# Editing an antibody Fv against a DUF736 domain-containing protein

The target was a DUF736 domain-containing protein: MANQPIYKADIQIPADVFKEAKEAGPNDKGLYTITASFWNNDRRQNERQPNYTGQVQVKGKRDGAKGYCSMWDNSGGTPAAVGASSASSEVPF

The starting Fv, numbered sequentially along each chain, was: VH: EVKLVESGGGLVKPGGSLKLSCTASGITISKYQMSWVRQIPEKRLEWVASIVPNDNEIYPDSVKGRFTISRDNVRNILYLQMSSLRSEDTALYYCARDEKLDYWGQGTLVTVSS VL: DIVMTQAAFSNPVTLGTSASISCRSTKSVDDPDDWNYLYWYLQKPGQSPQLLIYQITNRFSGVPDRFSSSGSGTDFTLRISRVEAEDVGVYYCAQELRMLYTFGGGTKLEIK

In silico complex, binder last:
């Protein structure tokens, strides 16, 4: 009950990424794949900012539409401040 | 038509502060990565800040801790708050849209001089 | 840190002939798992930069097809066939790695 997630990620998926995923179609198991890639936020200035930032795309579409992602590492003690945005997404699939 | 207009440049002494504005029309800036890029006269372009739609802020080491990018999504205005200004920050400051930096304003001149 | 290197001046060209502008990076763009992109911009006299090429070879909307770009790894070339007077200006390459941009020093295109 008192355990918090040790990592928390917000993943912002634009409508164009959903459109591209739909156009690519599901895999042979009926699944759509969207990749979120995270890198260290080496230029972090305060605890409100995430530990990791990155981008979101349909798997394998390097030149496609982009979303954005953030992740906080809460494993080391006092939780970092959570970013103000929490992505509200509806998945049409 | 996309239009970006920078303002707020001027003369400031070293150690001072200045806030730049970029007023956008023809786009909703909250849907795009927005960036500040500066150009030192007769020298190269240098990227100095970006903000992305999820509000993540990205900076190079040269301005980290001194510059803050922000935006007012209601008024569609991008900002650059500059503090602890140095003579090396003297430049023409552009705002630009998207990851490709596909649209640029005309720039606003910041001069840091004693 | 990425360094983008360009010669400050192109070889002067005659109107209607081809010009080539080179760009070298200290970081290869060939790693498919890195979010690493190459761009070309033109700054005409008295104007703001304008995008010509993104993702190494893609012309931006409205850019004439006499502009082309090639390259891989660390070496990139912008080619302008049939150079026109309005092509005069400074050409910048830029590399974006994980949302961090580095610009080259610019190459001034000169007409004979």
């Amino acid at each position: 009950m008192a355990n918090q997630p040790i990592y928390k990620a917000d993943i912002q998926i634009p409508a164009d990424v959903f459109k591209e995923a739909k156009e690519a179609g599901p895999n042979d198991k009926g699944l759509y794949t969207i990749t979120a890639s995270f890198w260290n936020n080496d230029r972090r200035q305060n605890e409100r900012q995430p530990n990791y930032t990155g981008q979101v795309q349909v798997k394998g579409k390097r030149d496609g539409a982009k979303g954005y992602c953030s992740m906080w590492d809460n494993s080391g003690g006092t939780p970092a401040a959570v970013g103000a945005s929490s992505a509200s997404s509806e998945v049409p699939f | 038509e996309v239009k970006l207009v920078e303002s707020g440049g001027g003369l400031v002494k070293p150690g001072g502060s200045l806030k730049l504005s970029c007023t956008a029309s023809g786009i909703t800036i909250s849907k795009y990565q927005m960036s500040w890029v500066r150009q030192i006269p007769e020298k190269r372009l240098e990227w100095v800040a970006s903000i992305v739609p999820n509000d993540n802020e990205i900076y190079p080491d040269s301005v980290k801790g001194r510059f803050t990018i922000s935006r007012d999504n209601v008024r569609n205005i991008l900002y650059l708050q500059m503090s602890s200004l140095r003579s090396e920050d003297t430049a023409l400051y552009y705002c630009a849209r998207d990851e490709k930096l596909d649209y640029w304003g005309q720039g606003t001149l910041v001069t840091v001089s004693s | 840190d990425i360094v983008m290197t360009q010669a400050a001046f192109s070889n002067p060209v005659t109107l209607g002939t081809s010009a080539s502008i080179s760009c070298r990076s200290t970081k290869s763009v060939d790693d498919p798992d890195d979010w690493n992109y190459l761009y070309w911009y033109l700054q005409k006299p008295g104007q703001s930069p304008q995008l010509l090429i993104y993702q190494i070879t893609n012309r931006f909307s409205g850019v004439p097809d006499r502009f082309s770009s090639s390259g891989s790894g660390t070496d990139f070339t912008l080619r302008i066939s049939r150079v026109e007077a309005e092509d005069v200006g400074v050409y910048y390459c830029a590399q974006e790695l994980r949302m961090l941009y580095t610009f080259g020093g610019g190459t001034k295109l000169e007409i004979k």

All structures and outcomes here came from model predictions, not from experiments.

## 1. Heavy glutamate 99 to aspartate, light aspartate 34 to glutamate

The variant with heavy glutamate 99 to aspartate and light aspartate 34 to glutamate was a better predicted binder than the starting design. In CDR-H3, heavy Glu99 had rested against target Lys66 and hydrogen-bonded to target Tyr68. The shorter aspartate gave up that bond but stayed against the lysine and formed a salt bridge with it. In CDR-L1, light Asp34 had only grazed target Arg62, and the glutamate made no lasting contact. Light Met99 also lost its contact with target Gly54.

A carboxylate better placed for the lysine was a plausible cause, although neither edit was tested alone. This variant became the incumbent, the design on which further edits were made.

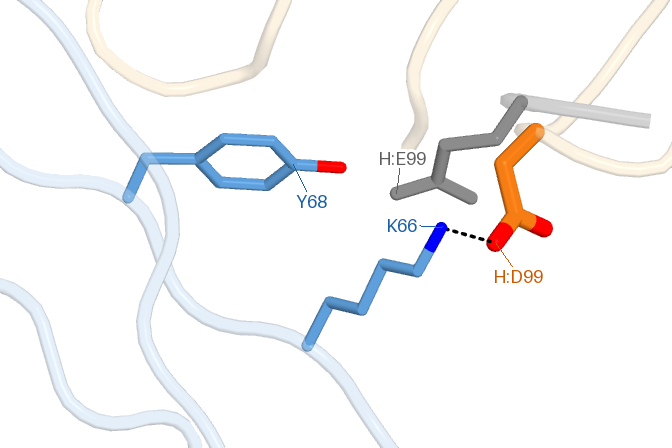
Heavy glutamate 99 to aspartate, with the old side chain in gray, the new one in orange, and target Lys66 and Tyr68 in blue. Throughout, dashed lines are the polar contacts of just the one model drawn; the discussion ignores those that don't recur across predictions.

## 2. Heavy glutamine 33 to leucine

The computed outcome of heavy glutamine 33 to leucine was a loss in target engagement. Either side chain at this CDR-H1 position only brushed target Tyr68, and light Tyr37 even gained a hydrogen bond to target Gln57. The contacts did not explain the decline, and the glutamine stayed.

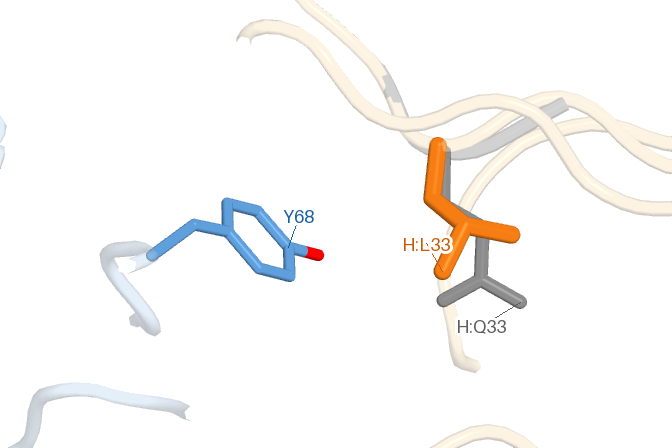
Heavy glutamine 33 to leucine, shown with target Tyr68.

## 3. Heavy aspartate 99 to glycine, light arginine 98 to aspartate

In the model, heavy aspartate 99 to glycine with light arginine 98 to aspartate appeared to compromise binding severely. The variant could not be placed reliably on the target, so only the old contacts offered clues. Glycine removed the carboxylate that had paired with target Lys66. In CDR-L3, light Arg98 had lain against target Trp39, and a short, negative aspartate is generally a poorer partner for an aromatic ring. Either edit could have done the damage, and neither was kept.

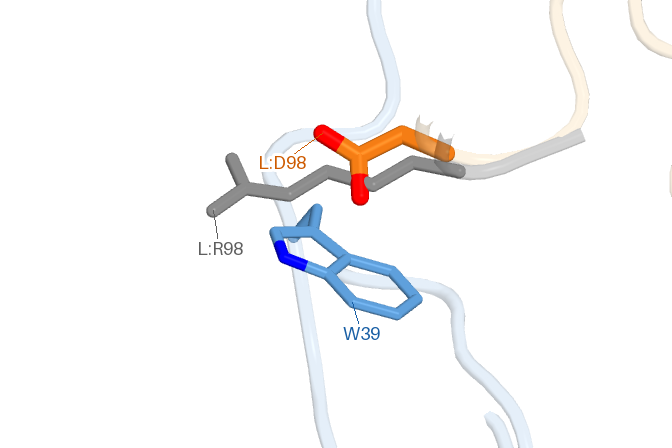
Light arginine 98 to aspartate near target Trp39, with the variant superimposed on the earlier design's pose.

## 4. Light proline 32 to tyrosine

Introducing light proline 32 to tyrosine left predicted binding about the same. The proline had made only glancing contact with target Arg62, and the tyrosine found no consistent partner. This CDR-L1 side chain probably sat too near the edge of the interface for an aromatic ring to add anything. The incumbent stayed.

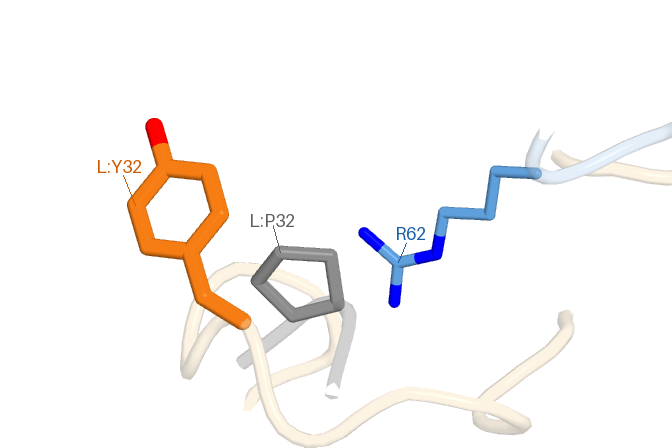
Light proline 32 to tyrosine, shown with target Arg62.

## 5. Light arginine 98 to tryptophan, light methionine 99 to threonine

The variant combining light arginine 98 to tryptophan and light methionine 99 to threonine was a far worse predicted binder than the incumbent. These CDR-L3 residues had sat against target Trp39 and Gln55, respectively, and no trustworthy complex emerged after the edits. Long, flexible side chains can adapt to the surface of a strand, which a rigid indole and a short, branched threonine may have failed to do. Both edits were dropped.

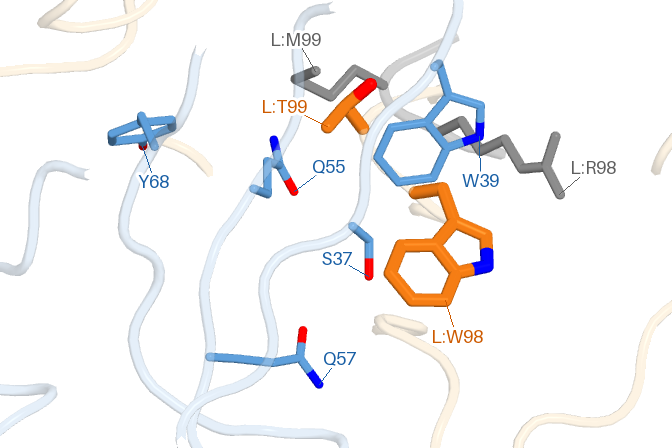
Light methionine 99 to threonine and light arginine 98 to tryptophan, with target Ser37, Trp39, Gln55, Gln57 and Tyr68.

## 6. Heavy tyrosine 59 to glycine

For modelled engagement of the target, heavy tyrosine 59 to glycine was an improvement. In the incumbent, this CDR-H2 tyrosine had leaned on target Arg43, whereas the glycine hydrogen-bonded to that arginine through its own backbone. Heavy Asn54 also gained packing and a hydrogen bond with target Gln12.

Removing the ring may have let the loop settle more comfortably. Glycine was not strictly required for the backbone bond, since tyrosine had made one in the starting design. The edit was carried forward.

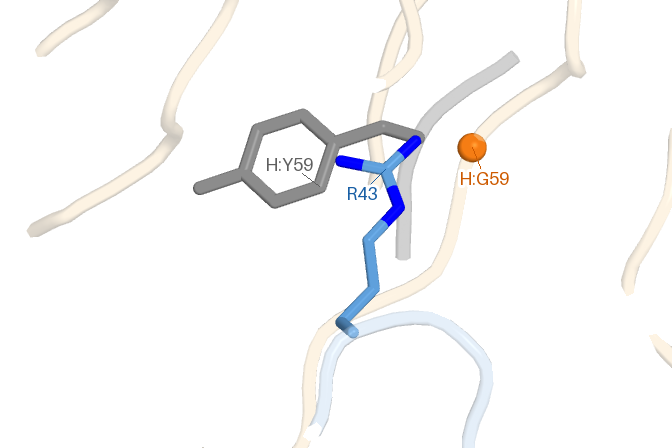
Heavy tyrosine 59 to glycine, shown with target Arg43.

## 7. Heavy valine 52 to threonine, heavy asparagine 54 to glutamine

According to the prediction, heavy valine 52 to threonine with heavy asparagine 54 to glutamine appeared to boost binding. Threonine lay against target Tyr68 just as valine had. Heavy Asn54 had engaged only target Gln12. The glutamine kept that packing, though not the hydrogen bond, and also pressed against target Tyr68 and Cys69. It hydrogen-bonded to the backbone of target Asp10, Cys69 and Ser70, and to the serine's side chain.

Elsewhere, heavy Gln33 gained packing and a hydrogen bond with target Tyr68, and heavy Asn56 reached target Pro50, while light Tyr37 lost its bond to the target Arg62 backbone. Glutamine's extra methylene plausibly brought its amide within reach of the target's strands, but the threonine may have helped too. Both edits entered the incumbent.

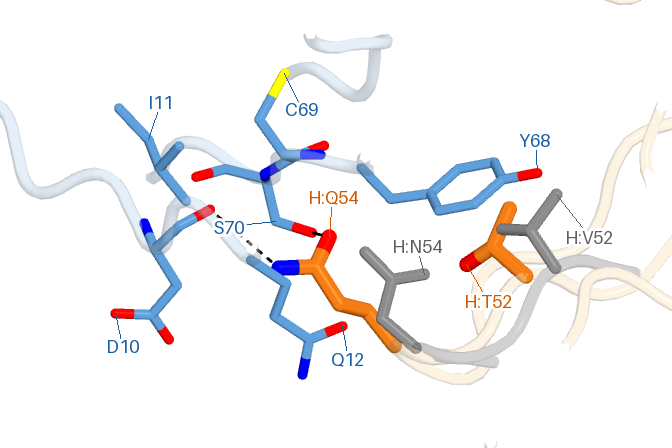
Heavy asparagine 54 to glutamine and heavy valine 52 to threonine, with target Asp10, Ile11, Gln12, Tyr68, Cys69 and Ser70.

## 8. Heavy threonine 52 to asparagine

Introducing heavy threonine 52 to asparagine left computed binding roughly intact. The asparagine, also small and polar, still sat against target Tyr68. Heavy Gln33 and light Met99 lost their contacts with that ring, while light Glu96 gained a hydrogen bond to target Gln55. These shifts may have offset one another, and the threonine stayed.

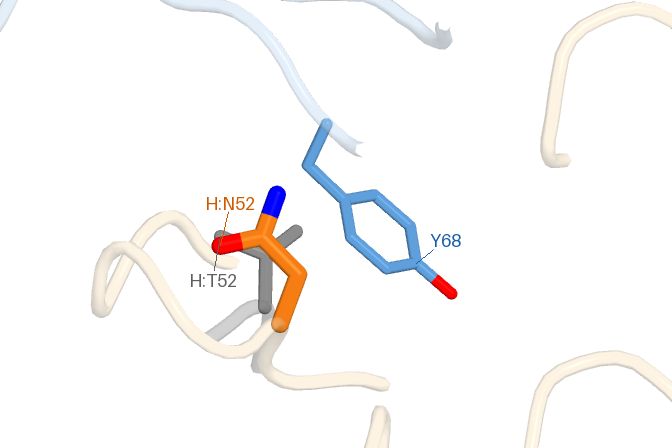
Heavy threonine 52 to asparagine, shown with target Tyr68.

## 9. Heavy glutamine 33 to threonine, light proline 32 to serine

With heavy glutamine 33 to threonine and light proline 32 to serine, the variant was predicted to be a much worse binder than the incumbent. Heavy Thr33 preserved the hydrogen bond to target Tyr68 but lost the packing against it. Light Ser32 gained a bond from its backbone to target Arg62, which the proline had merely skimmed.

Since light Pro32 had already tolerated tyrosine, the shortened heavy side chain was the likelier cause, although the contact changes looked small for so large a drop. Neither edit was kept.

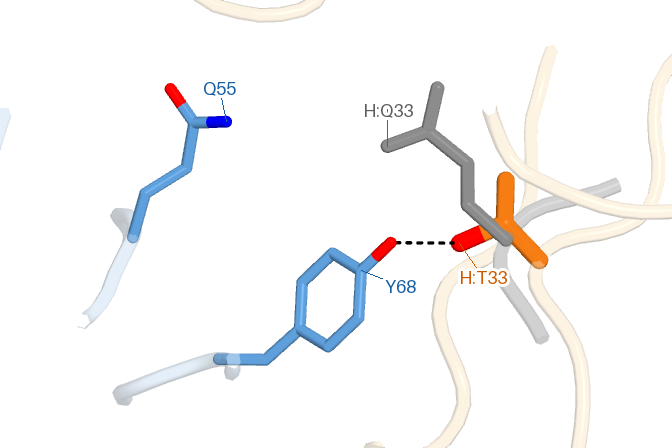
Heavy glutamine 33 to threonine, with target Gln55 and Tyr68.

## 10. Heavy glutamine 54 to asparagine, heavy glutamate 57 to threonine

The predicted result of heavy glutamine 54 to asparagine and heavy glutamate 57 to threonine was a large loss of binding. Heavy Asn54 held the hydrogen bond to the target Ser70 side chain but lost the glutamine's packing and its bonds to the target backbone. Heavy Glu57 had lain along target Arg43, which the threonine hardly reached. Heavy Gln33 and Asn56 also lost packing against target Tyr68 and Pro50, respectively.

This fitted the idea that reach mattered at heavy position 54, though removing an acid beside an arginine could also have hurt. The incumbent stood.

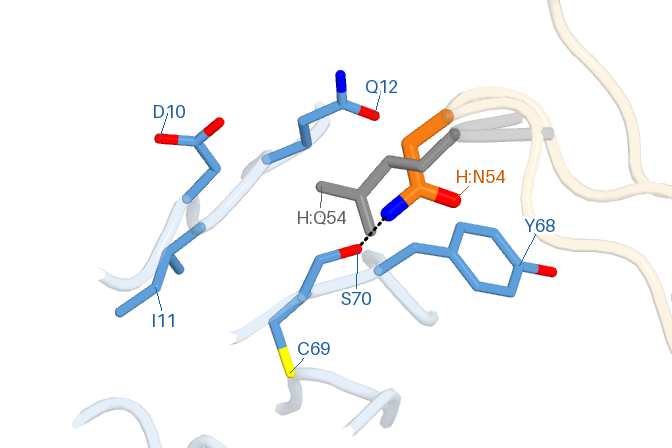
Heavy glutamine 54 to asparagine, with target Asp10, Ile11, Gln12, Tyr68, Cys69 and Ser70.

## 11. Heavy asparagine 56 to arginine

As modelled, heavy asparagine 56 to arginine appeared to weaken binding greatly. The asparagine had nestled against target Pro50 and Thr53 while hydrogen-bonding to target Ser70. With arginine, the bound arrangement was too uncertain to interpret. A long, charged side chain probably did not fit a site that suited a compact amide, and the edit was dropped.

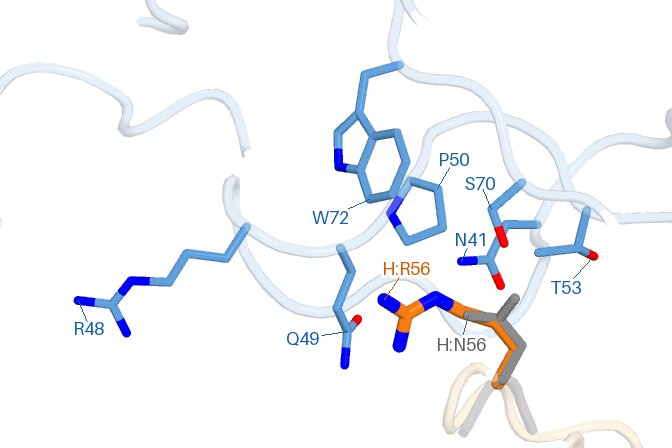
Heavy asparagine 56 to arginine, with target Asn41, Arg48, Gln49, Pro50, Thr53, Ser70 and Trp72.

## 12. Heavy asparagine 56 to proline, light asparagine 58 to serine

Introducing heavy asparagine 56 to proline and light asparagine 58 to serine sharply lowered predicted binding. The proline still met target Pro50 and Thr53 but, having no polar side chain, lost the bond to target Ser70. In CDR-L2, the serine gave up only a faint contact with target Asp63.

New hydrogen bonds from light Gln55 to the target Asp63 backbone and from light Glu96 to target Gln55 did not compensate. The missing amide or proline's constraint on CDR-H2 seemed the likeliest cause, and neither edit was retained.

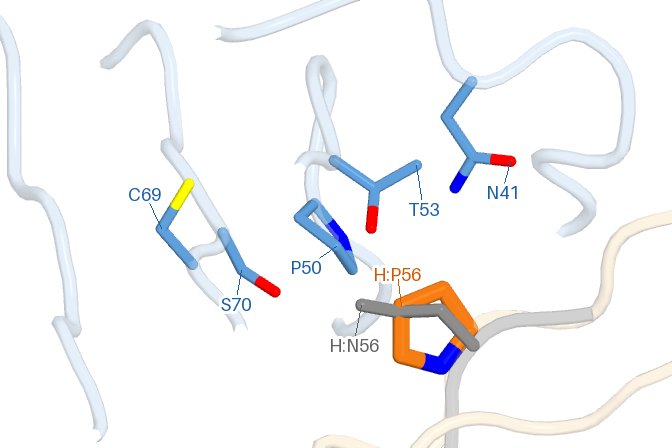
Heavy asparagine 56 to proline, with target Asn41, Pro50, Thr53, Cys69 and Ser70.

## 13. Heavy glycine 59 to arginine, light tyrosine 37 to glutamine

The variant carrying heavy glycine 59 to arginine and light tyrosine 37 to glutamine was a far poorer computed binder than the incumbent. Heavy Arg59 kept the backbone bond to target Arg43, but heavy Glu57 and Pro60 lost their contacts with that residue, perhaps because of the added bulk and positive charge.

Light Tyr37 had rested on target Arg62 and Lys66 and hydrogen-bonded to target Gln57. The glutamine offered only a bond to the target Arg62 backbone. With both sites disturbed, the loss could not be assigned to either, and the incumbent remained.

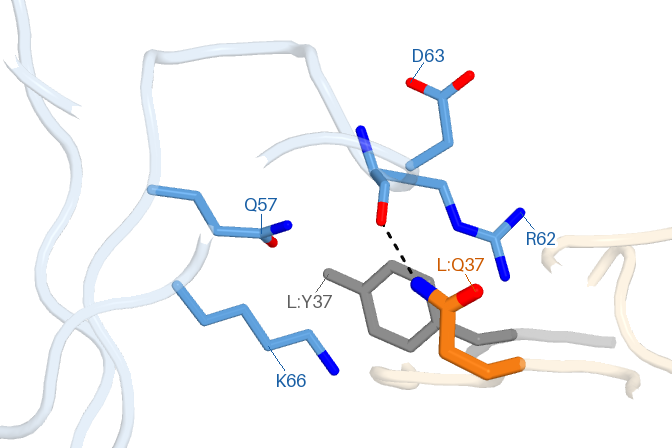
Light tyrosine 37 to glutamine, with target Gln57, Arg62, Asp63 and Lys66.

## 14. Heavy aspartate 99 to serine, light arginine 98 to leucine

The outcome of heavy aspartate 99 to serine and light arginine 98 to leucine was a steep loss in predicted engagement. The model did not settle on a reliable binding mode. A neutral serine could not replace the salt bridge to target Lys66, and leucine lacked the reach and flat, cationic group that may have suited arginine to target Trp39. Both edits were discarded.

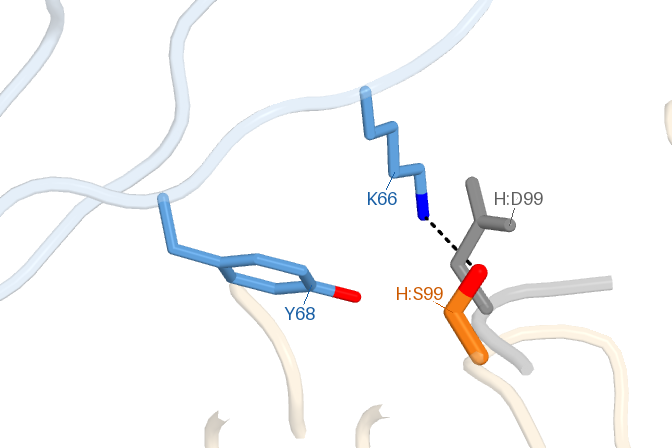
Heavy aspartate 99 to serine, with target Lys66 and Tyr68.

## 15. Heavy aspartate 99 to glutamate, light arginine 98 to lysine

In the calculation, heavy aspartate 99 to glutamate with light arginine 98 to lysine appeared to compromise binding. Light Lys98 still lay against target Trp39. Heavy Glu99 stayed against target Lys66 but traded the salt bridge for a hydrogen bond to target Tyr68, and heavy Gln33 lost its own bond to that tyrosine.

Preserving both charges cost less than the earlier edits to this pair, which suggested that charge mattered but geometry did too. The incumbent was unchanged.

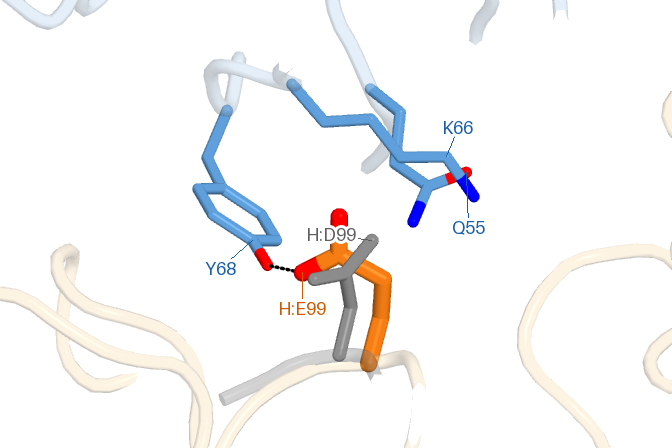
Heavy aspartate 99 to glutamate, with target Gln55, Lys66 and Tyr68.

## 16. Light tyrosine 37 to glutamate, light tyrosine 54 to glycine

Introducing light tyrosine 37 to glutamate and light tyrosine 54 to glycine greatly reduced expected binding. Despite its complementary charge, light Glu37 scarcely met target Arg62 and Lys66, where the ring had packed. The bond to target Gln57 disappeared, as did a salt bridge between light Glu96 and target Lys66.

Those basic residues may have preferred an aromatic surface to another acid. Light Tyr54, in the framework, had only brushed target Asp63, but removing it could have unsettled the nearby loops. Neither edit was carried forward.

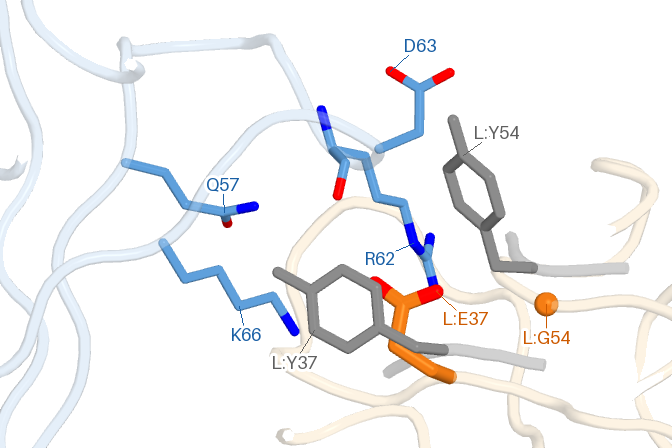
Light tyrosine 37 to glutamate and light tyrosine 54 to glycine, with target Gln57, Arg62, Asp63 and Lys66.

## 17. Heavy threonine 52 to lysine

The heavy threonine 52 to lysine variant was modelled as a much worse binder than the incumbent. Valine, threonine and asparagine had all fitted against target Tyr68, whereas lysine yielded no dependable placement. Its length, its charge or both probably exceeded what this site could accommodate, and the threonine stayed.

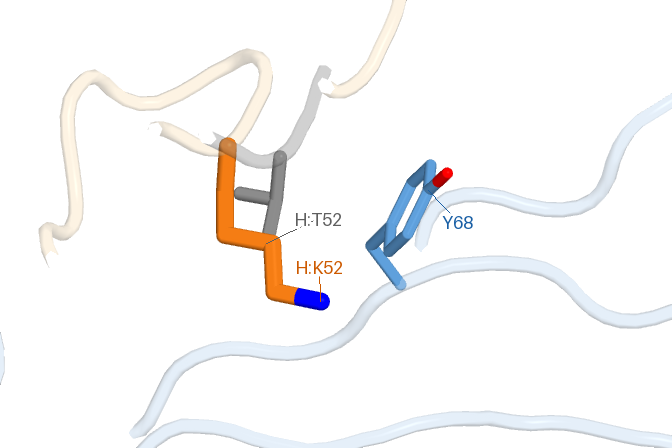
Heavy threonine 52 to lysine, shown with target Tyr68.

## 18. Heavy aspartate 98 to glycine, light leucine 97 to tyrosine

The predicted effect of heavy aspartate 98 to glycine and light leucine 97 to tyrosine was an improvement in binding. Heavy Asp98 had just grazed target Tyr68, and the glycine made no stable target contact. Neither did leucine or tyrosine at light position 97. Direct contacts therefore did not explain the gain, although an effect on the shape of CDR-H3 or CDR-L3 was possible. Both edits were kept.

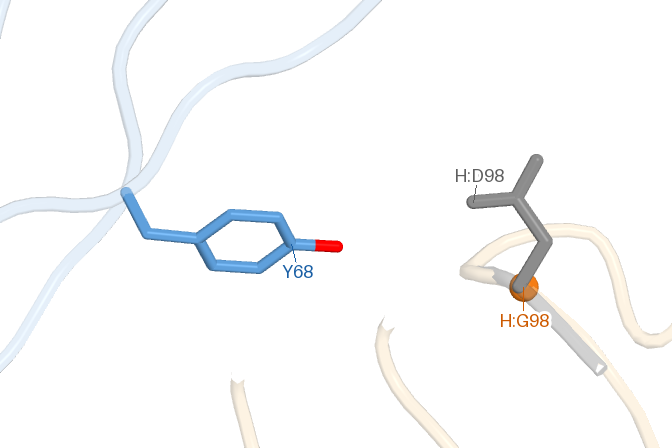
Heavy aspartate 98 to glycine, shown with target Tyr68.

## The final design and what the predictions favored

Variant 18 was the best overall, with far better predicted binding than the start: VH: EVKLVESGGGLVKPGGSLKLSCTASGITISKYQMSWVRQIPEKRLEWVASITPQDNEIGPDSVKGRFTISRDNVRNILYLQMSSLRSEDTALYYCARGDKLDYWGQGTLVTVSS VL: DIVMTQAAFSNPVTLGTSASISCRSTKSVDDPDEWNYLYWYLQKPGQSPQLLIYQITNRFSGVPDRFSSSGSGTDFTLRISRVEAEDVGVYYCAQEYRMLYTFGGGTKLEIK

Its heavy chain carried valine 52 to threonine, asparagine 54 to glutamine, tyrosine 59 to glycine, aspartate 98 to glycine and glutamate 99 to aspartate. Its light chain carried aspartate 34 to glutamate and leucine 97 to tyrosine.

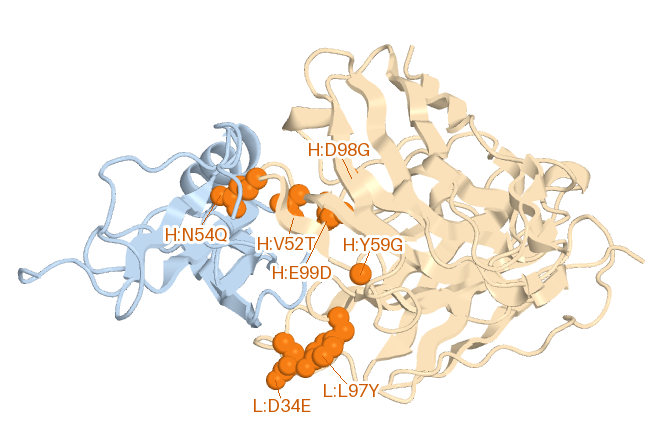
The whole final complex, with the target in pale blue, the binder in pale orange, and side chains that differ from the start as orange spheres.

On the heavy chain, the predictions favored neutral side chains of well-matched length around target Tyr68 and Ser70. That meant glutamine at heavy 33 and a compact residue at heavy 52, flanking the ring along with heavy Pro53. It also meant glutamine at heavy 54 to reach the strand backbones, and asparagine at heavy 56 to bond to the serine. Glycine suited heavy 59 beside target Arg43, and aspartate suited heavy 99 opposite target Lys66.

On the light chain, the favored designs kept Tyr37 against target Gln57 and Lys66, and the long side chains of light Arg98 and Met99 against target Trp39. Light Trp35 spread across the target strands around Ser37 and Gln55, and light Glu96 paired with target Lys66, although neither light residue was tested by an edit.

The clearest things to avoid, from single edits, were long, positive side chains at heavy 52 or 56 and leucine at heavy 33. With less certainty, because the edits came in pairs, the predictions also disfavored shortening heavy Gln33 or Gln54, placing proline at heavy 56 or arginine at heavy 59, removing the ring of light Tyr37, and stripping the charges from heavy Asp99 and light Arg98.